# Interface of a minibinder with a secreted Streptomycetaceae protein

The target is a secreted protein from the Streptomycetaceae. Its binding site centres on a strand surface with exposed aromatic, proline and charged side chains, bordered by loops and the C terminus.

Target sequence: MRTLVLMSALVIAATPSAAPSAPTPADVPAGHVYFWPDPNQTGTAFDYAPPGYKEADAQVMRHAYSFASKATATVYAISRPSSGPCLYRPILPEEYSTNWVDWATKFDGVSDTTMGCAAD

Starting minibinder, 89 residues: NKQQLLKLIFAIAMQMDNPEEFFHMMMKMIEMMMKQLTAMIRELKSKKNKSKRDKRLIKELYEMRRELAEFYDMVSMMLEQYREWKKKQ

A model of the two together, with the target as the first chain:
């Protein structure tokens, strides 16, 4: 376990990329997390604000290809909340993704807790 | 580099009794690291008089966290590949 943490830190330290260190796109209200059905924050946004679990609407259910968080604490994307095994992916404050291909088809909803799910 | 690290991680996972649990534990550790970076960023952003060095560090911490999030997603993809391989056995 400790070795893997050190190796992860080395990967991070080695990146030269000019990455846009900019925070989340400004159009998301403070305290909210938006999910979009298409990449690059396009389509009708699904709006979440803590607390609790909010099930995705028809536009982003299993089809959320971008997100942006202005929440002040970590929130969690949830897959399969009522049938096991359920999964979560943490979404950090000011984190965003323009092409969330790894989780887009797993997205069932969002919560301010892990709901006891496994990290995935 | 990233490719060598990913190959090492997969090799280690395949030597364990429960590779799926290993991948889940790795993702939880990466999550903790991302949360630590988030706390550091928050502390720096709360300073009244941020130096040029402070502003540069905030940028670097966001970049580090982004790289960890990408790494998290790569480990999740490795787990998915392992699940697919396991089905074929």
């Amino acid at each position: 376990m400790r070795t893997l943490v050190l190796m992860s830190a080395l990967v991070i330290a080695a990146t030269p990329s000019a990455a846009p260190s900019a925070p989340t796109p400004a159009d998301v209200p403070a305290g909210h997390v938006y999910f979009w059905p298409d990449p690059n924050q396009t389509g009708t946004a699904f709006d979440y604000a803590p607390p609790g679990y909010k099930e995705a609407d028809a536009q982003v259910m299993r089809h959320a290809y971008s997100f942006a968080s202005k929440a002040t604490a970590t929130v969690y994307a949830i897959s399969r909340p009522s049938s096991g095994p359920c999964l979560y992916r943490p979404i950090l404050p000011e984190e965003y993704s323009t092409n969330w291909v790894d989780w887009a088809t797993k997205f069932d909803g969002v919560s301010d807790t892990t709901m006891g799910c496994a990290a995935d | 580099n990233k490719q060598q690290l990913l190959k090492l991680i997969f090799a280690i996972a395949m030597q364990m009794d429960n590779p799926e649990e290993f991948f889940h534990m790795m993702m939880k550790m990466i999550e903790m690291m991302m949360k630590q970076l988030t706390a550091m960023i928050r502390e720096l952003k709360s300073k009244k008089n941020k130096s040029k060095r402070d502003k540069r560090l905030i940028k670097e911490l966001y970049e580090m966290r982004r790289e960890l999030a990408e790494f998290y997603d790569m480990v999740s993809m490795m787990l998915e590949q392992y699940r697919e391989w396991k089905k074929k056995q």

All structures and effects on binding described here are computed, and none has been measured.

At the start, binder helices 2 and 3 lie across target Tyr88 to Glu94 and reach target Ala119 and Asp120. Each trial applies swaps to the incumbent, the best design so far. Target residues are labelled as such; all others belong to the binder.

## The strand surface and its borders

Trial 1 combines p.Met29Asp, p.Arg42Trp and p.Ser76Ala. Met29 grazes target Val5, Arg42 hydrogen-bonds to the backbone of target Thr72, and Ser76 bonds to the backbone and side chain of target Asp120. This binder is predicted to be a weaker hit than the incumbent. Asp29 rests against target Val5 and Trp42 against target Pro93, while Ala76 hardly reaches target Asp120. The added packing probably fails to repay the lost hydrogen bonds, though no swap is isolated.

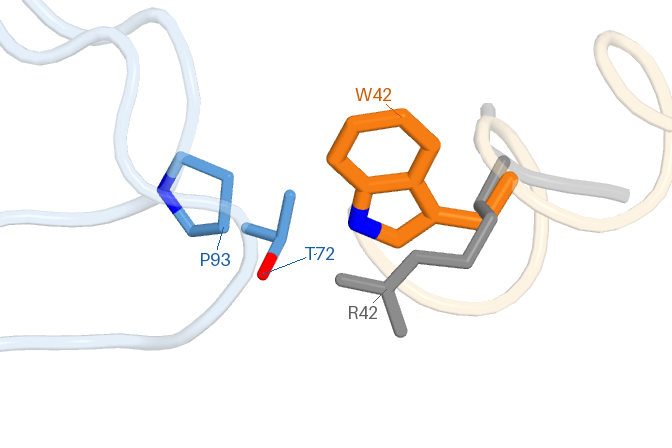
Swap p.Arg42Trp near target Thr72 and Pro93, with the old side chain gray, the new one orange and target residues blue. These views use one predicted model apiece and draw its polar contacts as dashes; the text follows the consensus of the predictions, so the two can differ.

Trial 2 introduces p.Met29Ser, p.Glu31Met and p.Arg65Tyr. Met29 brushes target Val5, and Glu31 lies on target Tyr88 and Pro90, hydrogen-bonding to the tyrosine. Arg65 lies along target Leu92 and bonds to the backbone of target Pro93. The variant's affinity is estimated to be far lower than the incumbent's. No reliable binding arrangement emerges. Methionine cannot reproduce the glutamate's hydrogen bond, and a rigid tyrosine may lack the arginine's reach.

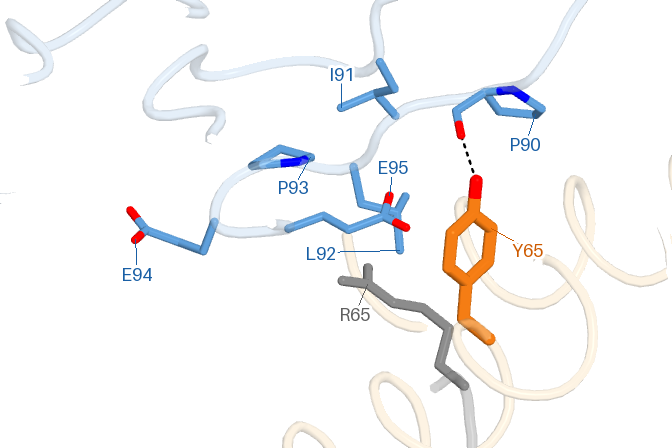
Swap p.Arg65Tyr beside target Pro90 to Glu95.

Trial 3 makes p.Met29Leu, p.Tyr62Asn and p.Leu68Trp. Met29 skims target Val5, Tyr62 rests on target Glu94, and Leu68 has no lasting contact. Placed in the incumbent, these swaps seem highly unfavorable to predicted binding. The binder has no well-defined position on the target. Loss of the aromatic ring at 62 or crowding by tryptophan at 68 could be responsible.

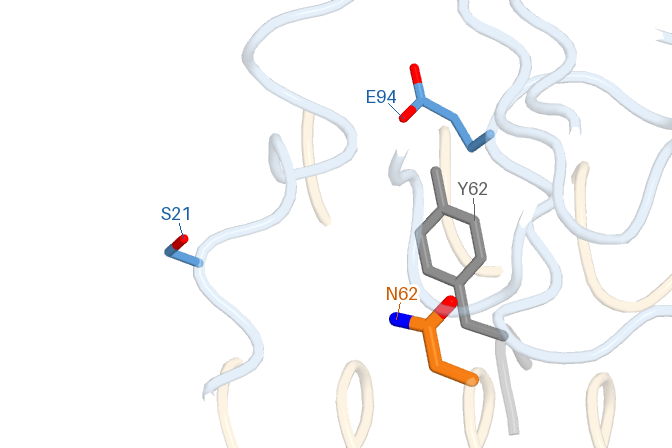
Swap p.Tyr62Asn with target Ser21 and Glu94.

Trial 4 joins p.Leu5Val, p.Tyr62Asn and p.Tyr72Ile. Leu5 has no persistent partner, and Tyr62 meets target Glu94. Tyr72 covers target Arg89, Pro90 and Asp120, bonding to the backbone of the last. The variant is expected to show much weaker binding than the incumbent. It cannot be placed with confidence. Isoleucine lacks tyrosine's flat face and hydroxyl, but p.Tyr62Asn, shared with trial 3, may also account for the loss.

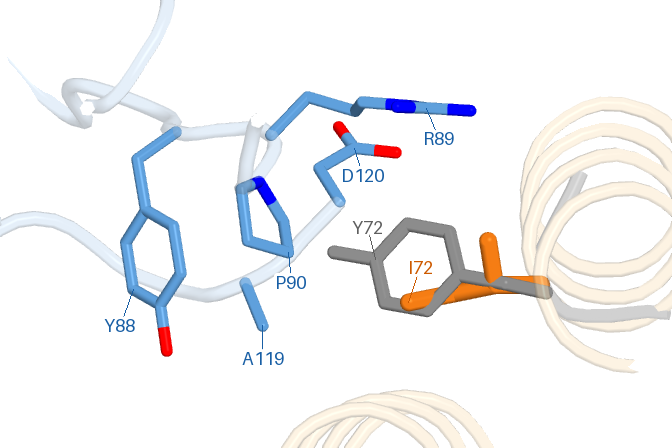
Swap p.Tyr72Ile, laid onto the earlier design's pose, with target Tyr88, Arg89, Pro90 and Asp120.

Trial 5 pairs p.His24Gln with p.Glu31Thr. His24 hydrogen-bonds to the backbone of target Ala119, while Glu31 engages target Tyr88 and Pro90. So edited, the binder is predicted to bind far less strongly. It shifts, leaving Gln24 in faint contact with target Ala118 and Ala119, and Thr31 on target Pro90 alone. Losing both hydrogen bonds may loosen helix 2 in this sequence background.

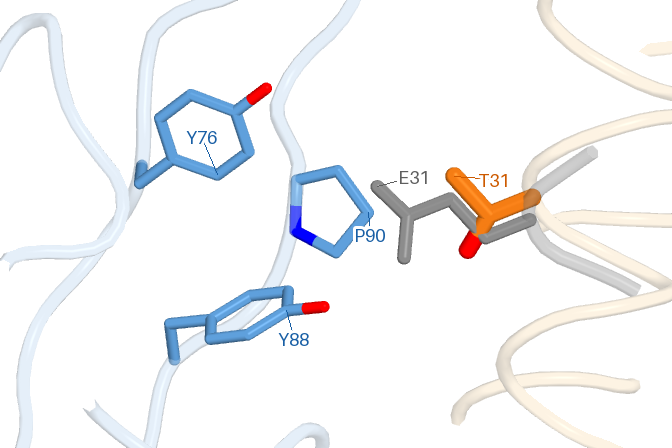
Swap p.Glu31Thr with target Tyr76, Tyr88 and Pro90.

Trial 6 applies p.His24Asn, p.Lys35Leu and p.Arg66Gln. His24 bonds to the backbone of target Ala119, Lys35 contacts target Thr74 and bonds to target Tyr76, and Arg66 grazes target Ala19 and Pro20. Assuming the binder acquires these swaps, the modelled complex will be much less stable. No dependable pose is found, so contacts cannot explain the result. As in trial 5, replacing His24 is a possible cause.

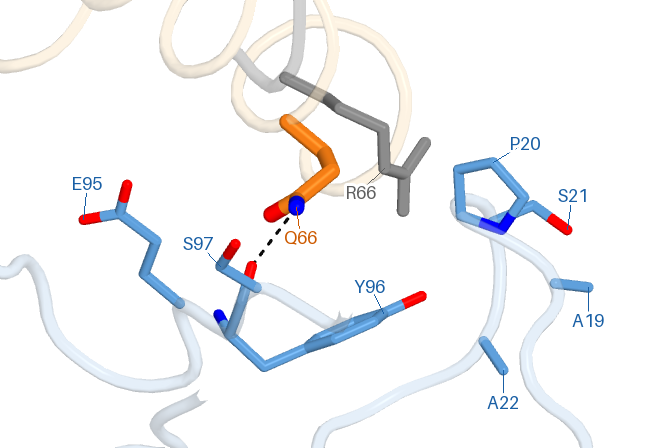
Swap p.Arg66Gln near target Ala19 to Ala22 and Glu95 to Ser97.

## The periphery of helices 2 and 3

Trial 7 brings p.Met33Lys, p.Glu63Ala and p.Met77Val to positions without steady target contacts. This binder is predicted to be a stronger hit than the incumbent, and all three swaps carry forward. In a shifted pose, Val77 meets target Asp102, Ala63 just reaches target Ser21, and Lys33 remains unengaged. Smaller side chains may let helix 3 settle against the target, but the credit belongs to the set.

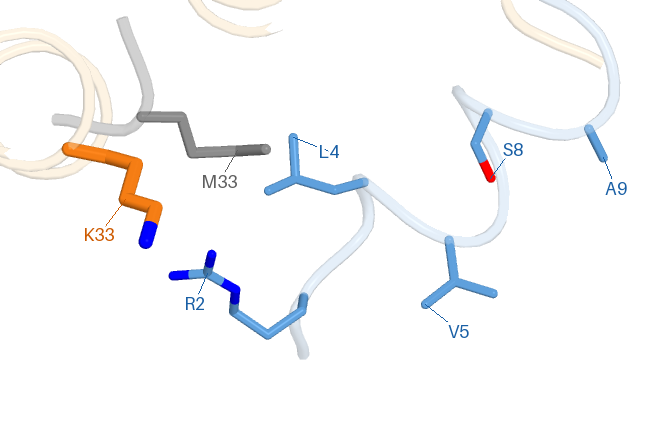
Swap p.Met33Lys with target Arg2, Leu4, Val5, Ser8 and Ala9.

Trial 8 tests p.Asn1Met and p.Lys33Trp, where neither old residue holds a target contact. The variant's affinity is estimated to be close to that of the incumbent, which is retained. The pose shifts, yet neither new residue finds a partner. Position 33 appears to tolerate very different side chains, probably because it lies outside the contact surface.

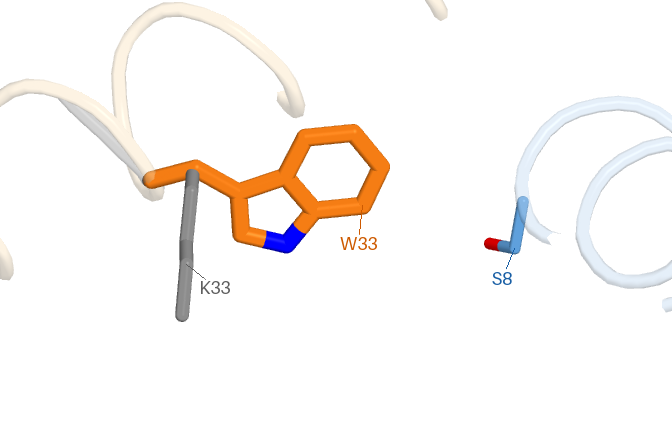
Swap p.Lys33Trp near target Ser8, with the old binder laid onto the new pose.

## Around target Tyr88 to Pro93

Trial 9 combines p.Met26Ile and p.Glu31Thr. Met26 has no stable contact, while Glu31 still bonds to target Tyr88 and lies against it and target Pro90. In the incumbent, the pair seems favorable to predicted binding, and both swaps are kept. Thr31 touches target Pro90, and Ile26 has no steady partner. As the binder shifts, Lys28 forms a salt bridge with target Asp120, Tyr72 meets target Tyr88, and Asp73 bonds to target Trp100. His24 and Met27 lose their hold on the target's C terminus.

The gain plausibly comes from this repositioning. Since p.Glu31Thr also appears in trial 5, its effect cannot be read apart from its companion swap and background. Neither hydrogen bond lost in that trial appears indispensable here.

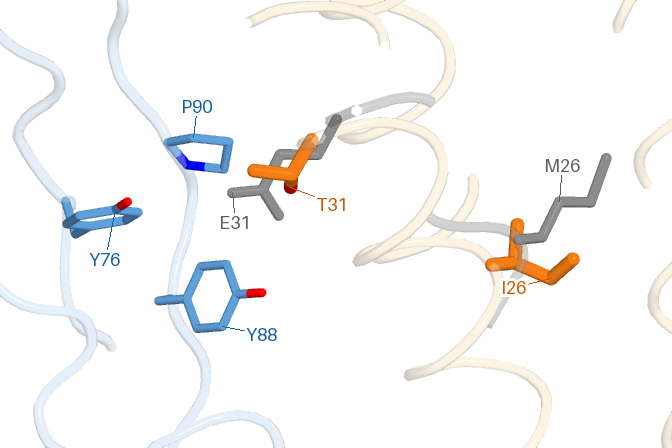
Swaps p.Glu31Thr and p.Met26Ile with target Tyr76, Tyr88 and Pro90.

Trial 10 makes p.Asp73Ala and p.Arg83His. Asp73 forms a salt bridge with target Arg89, bonds to target Trp100 and touches target Asp102. Arg83 bonds to the backbone of target Pro85. The variant is expected to show far weaker binding than the incumbent. Ala73 keeps only the contact with target Asp102, His83 disengages, and the shifted pose separates Lys28 from target Asp120. Removing the carboxylate that complements target Arg89 is a likely cause, although the shorter reach at 83 may contribute.

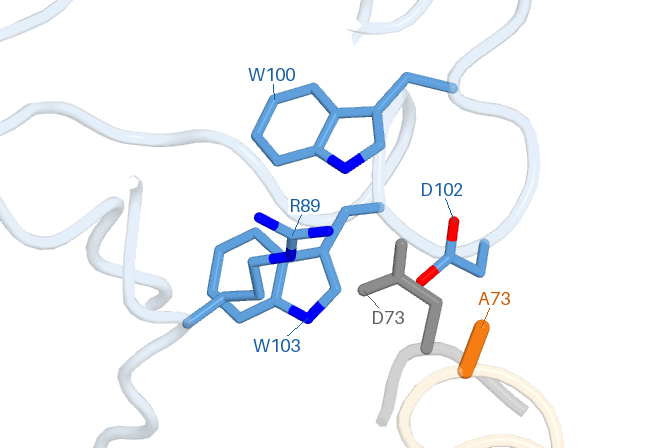
Swap p.Asp73Ala with target Arg89, Trp100, Asp102 and Trp103.

Trial 11 introduces p.Lys28His and p.Met34Leu. Lys28 pairs with target Asp120, and Met34 rests on target Leu92. With these swaps, the binder is predicted to bind about as strongly, so the incumbent stays. Leu34 preserves the nonpolar contact and His28 bonds to target Tyr88. A shift returns His24 and Met27 to the target's C terminus but breaks the bonds from Arg42 to target Thr72 and from Asp73 to target Trp100. Gains and losses apparently balance.

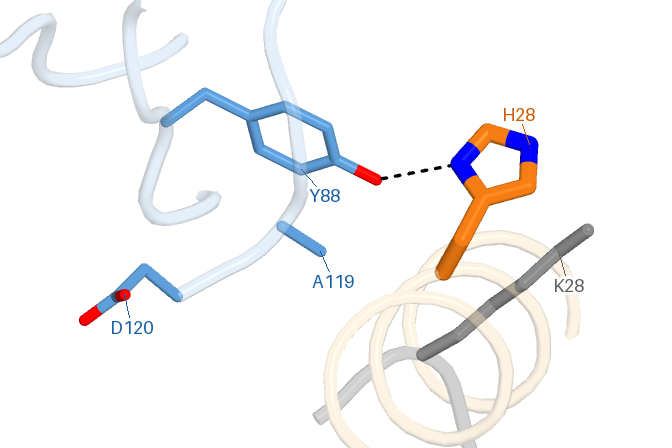
Swap p.Lys28His with target Tyr88, Ala119 and Asp120.

Trial 12 pairs p.Lys2Met with p.Arg65Ala. Lys2 has no regular partner, while Arg65 lies on target Leu92 and bonds to the backbone of target Pro93. Should the binder acquire both, the modelled complex will be far less stable. Ala65 still touches target Leu92, but the hydrogen bond is gone and the binder adopts a different pose. Together with trial 2, this suggests that the long arginine side chain helps fix the orientation of helix 3.

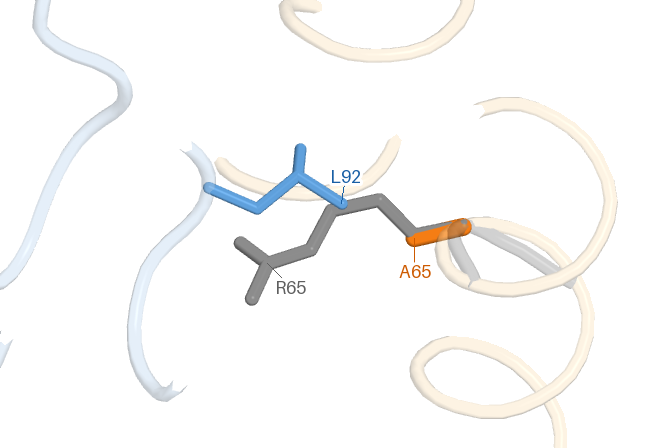
Swap p.Arg65Ala beside target Leu92, with the old binder laid onto the new pose.

## The target's Trp100 to Lys106 patch and outlying contacts

Trial 13 applies p.Lys35Leu, p.Ser76Thr and p.Glu80Val. Lys35 touches target Thr74 and bonds to target Tyr76, Ser76 now bonds to target Trp103, and Glu80 forms a salt bridge with target Lys106. This binder is predicted to be a stronger hit and becomes the incumbent. Leu35 lies against target Thr74, Thr76 against target Trp103 and Lys106, and Val80 against target Lys106. A shift also brings Met34 onto target Pro90 and Arg83 onto target Gly84.

The swaps jointly trade polar bonds for packing. Exposed polar bonds compete with water, so covering the tryptophan ring and the lysine's hydrocarbon stem may be worth more. The presence of p.Lys35Leu here also argues against blaming it alone for trial 6.

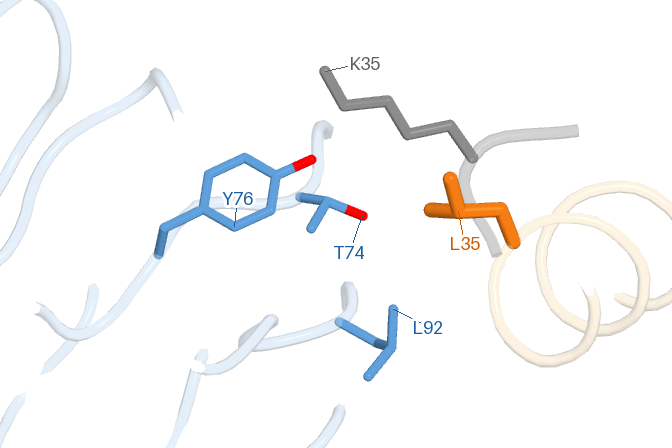
Swap p.Lys35Leu with target Thr74, Tyr76 and Leu92.

Trial 14 tests p.Met29Ile, p.Asn49Ile and p.Lys87Ala. Met29 now rests on target Met7, Asn49 sits in a loop with no steady contact, and Lys87 bonds to target Ser83. The variant's affinity is estimated to be near the incumbent's, and the swaps are not kept. None of the new residues engages the target, suggesting that the lost peripheral contacts contribute little.

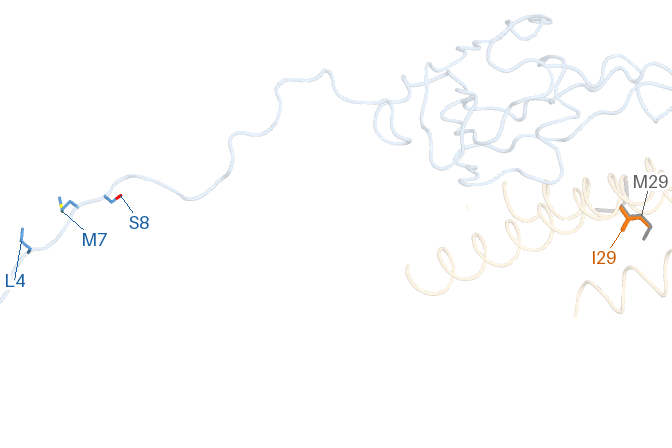
Swap p.Met29Ile with target Leu4, Met7 and Ser8.

Trial 15 makes p.Glu67Val and p.Asp73Ser. Glu67 skims target Thr15 and Ser17. Asp73 pairs with target Arg89, bonds to target Trp100 and lies against target Asp102 and Trp103. Placed in the incumbent, the swaps appear strongly unfavorable to computed binding. No convincing pose results. Serine can hydrogen-bond but carries no charge, so loss of the salt bridge is a plausible reason, as in trial 10.

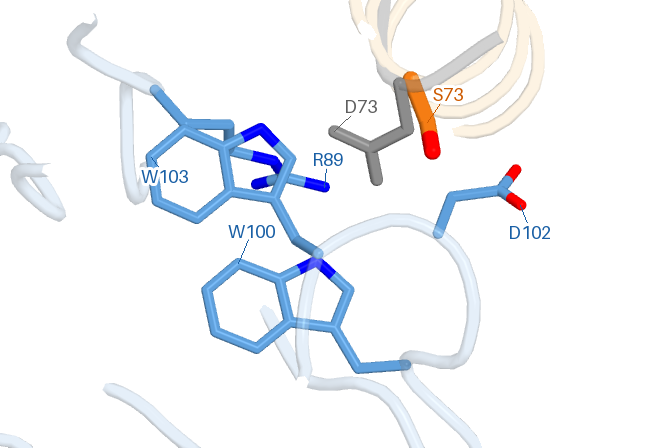
Swap p.Asp73Ser, laid onto the earlier design's pose, with target Arg89, Trp100, Asp102 and Trp103.

Trial 16 combines p.Tyr72Trp and p.Val77Asn. Tyr72 covers target Tyr88, Arg89 and Pro90 and bonds to the backbone of the first, while Val77 touches target Asp102. The variant is expected to show weaker binding than the incumbent. Trp72 reproduces the tyrosine's contacts, and Asn77 bonds to target Asp102 and Lys106. However, Asp73 loses its bond to target Trp100 and sits near the like charge of target Asp102, while Thr31 and Leu35 leave target Pro90 and Thr74, respectively. These indirect costs may outweigh the new hydrogen bonds.

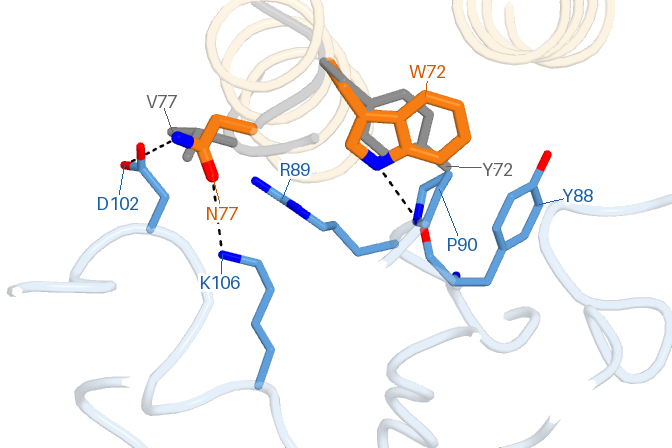
Swaps p.Tyr72Trp and p.Val77Asn with target Tyr88, Arg89, Pro90, Asp102 and Lys106.

Trial 17 pairs p.Ala63Thr with p.Asp73Glu. Ala63 now sits against target Pro16, and Asp73 engages target Arg89, Trp100, Asp102 and Trp103. Edited this way, the binder is predicted to bind much less strongly. Its placement is unresolved. Glutamate keeps the charge but adds a methylene, so the site may need aspartate's length as well as its charge. Crowding of target Pro16 by threonine cannot be excluded.

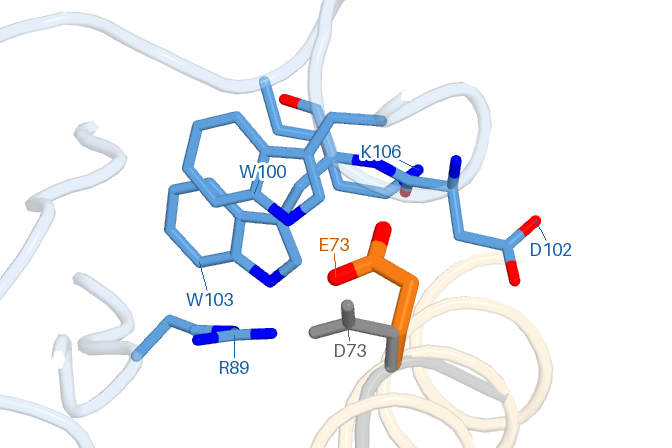
Swap p.Asp73Glu, laid onto the earlier design's pose, with target Arg89, Trp100, Asp102, Trp103 and Lys106.

## The whole interface

The best design is that of trial 13, predicted to bind far better than the start. It carries p.Met26Ile, p.Glu31Thr, p.Met33Lys, p.Lys35Leu, p.Glu63Ala, p.Ser76Thr, p.Met77Val and p.Glu80Val.

Final sequence: NKQQLLKLIFAIAMQMDNPEEFFHMIMKMITMKMLQLTAMIRELKSKKNKSKRDKRLIKELYAMRRELAEFYDMVTVMLVQYREWKKKQ

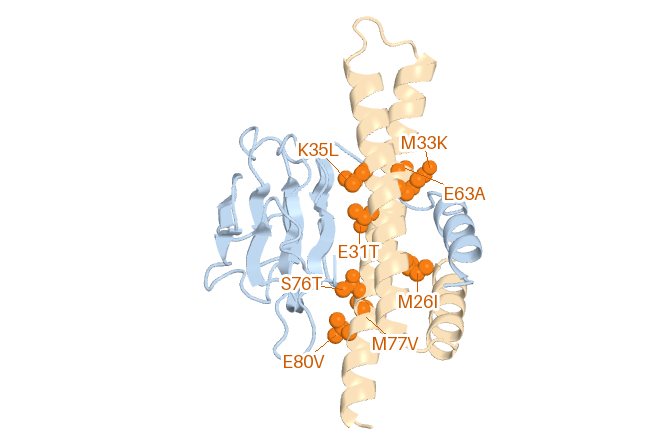
The whole final complex, with the target pale blue, the binder pale orange and side chains that differ from the start as orange spheres.

The predictions favor a binder anchored through helix 3, although every preference is inferred from grouped swaps. The most consistent is aspartate at 73, facing target Arg89 and Trp100: variants with alanine, serine or glutamate there all fare far worse. Also favored are arginine at 65, reaching the backbone of target Pro93, tyrosine at 72 across target Tyr88 to Pro90, and tyrosine at 62 against target Glu94.

Around these anchors, the predictions favor modestly sized, uncharged side chains. On helix 2, these are Thr31 on target Pro90, methionine or leucine at 34 on target Leu92, and Leu35 on target Thr74. On helix 3, they are Ala63 by target Pro16 and Thr76, Val77 and Val80 over target Asp102, Trp103 and Lys106. Binder positions 1, 33, 49 and 87 appear permissive. The changes to avoid are those that alter the anchors' charge or reach, or that add a polar bond at the expense of the fit across both helices.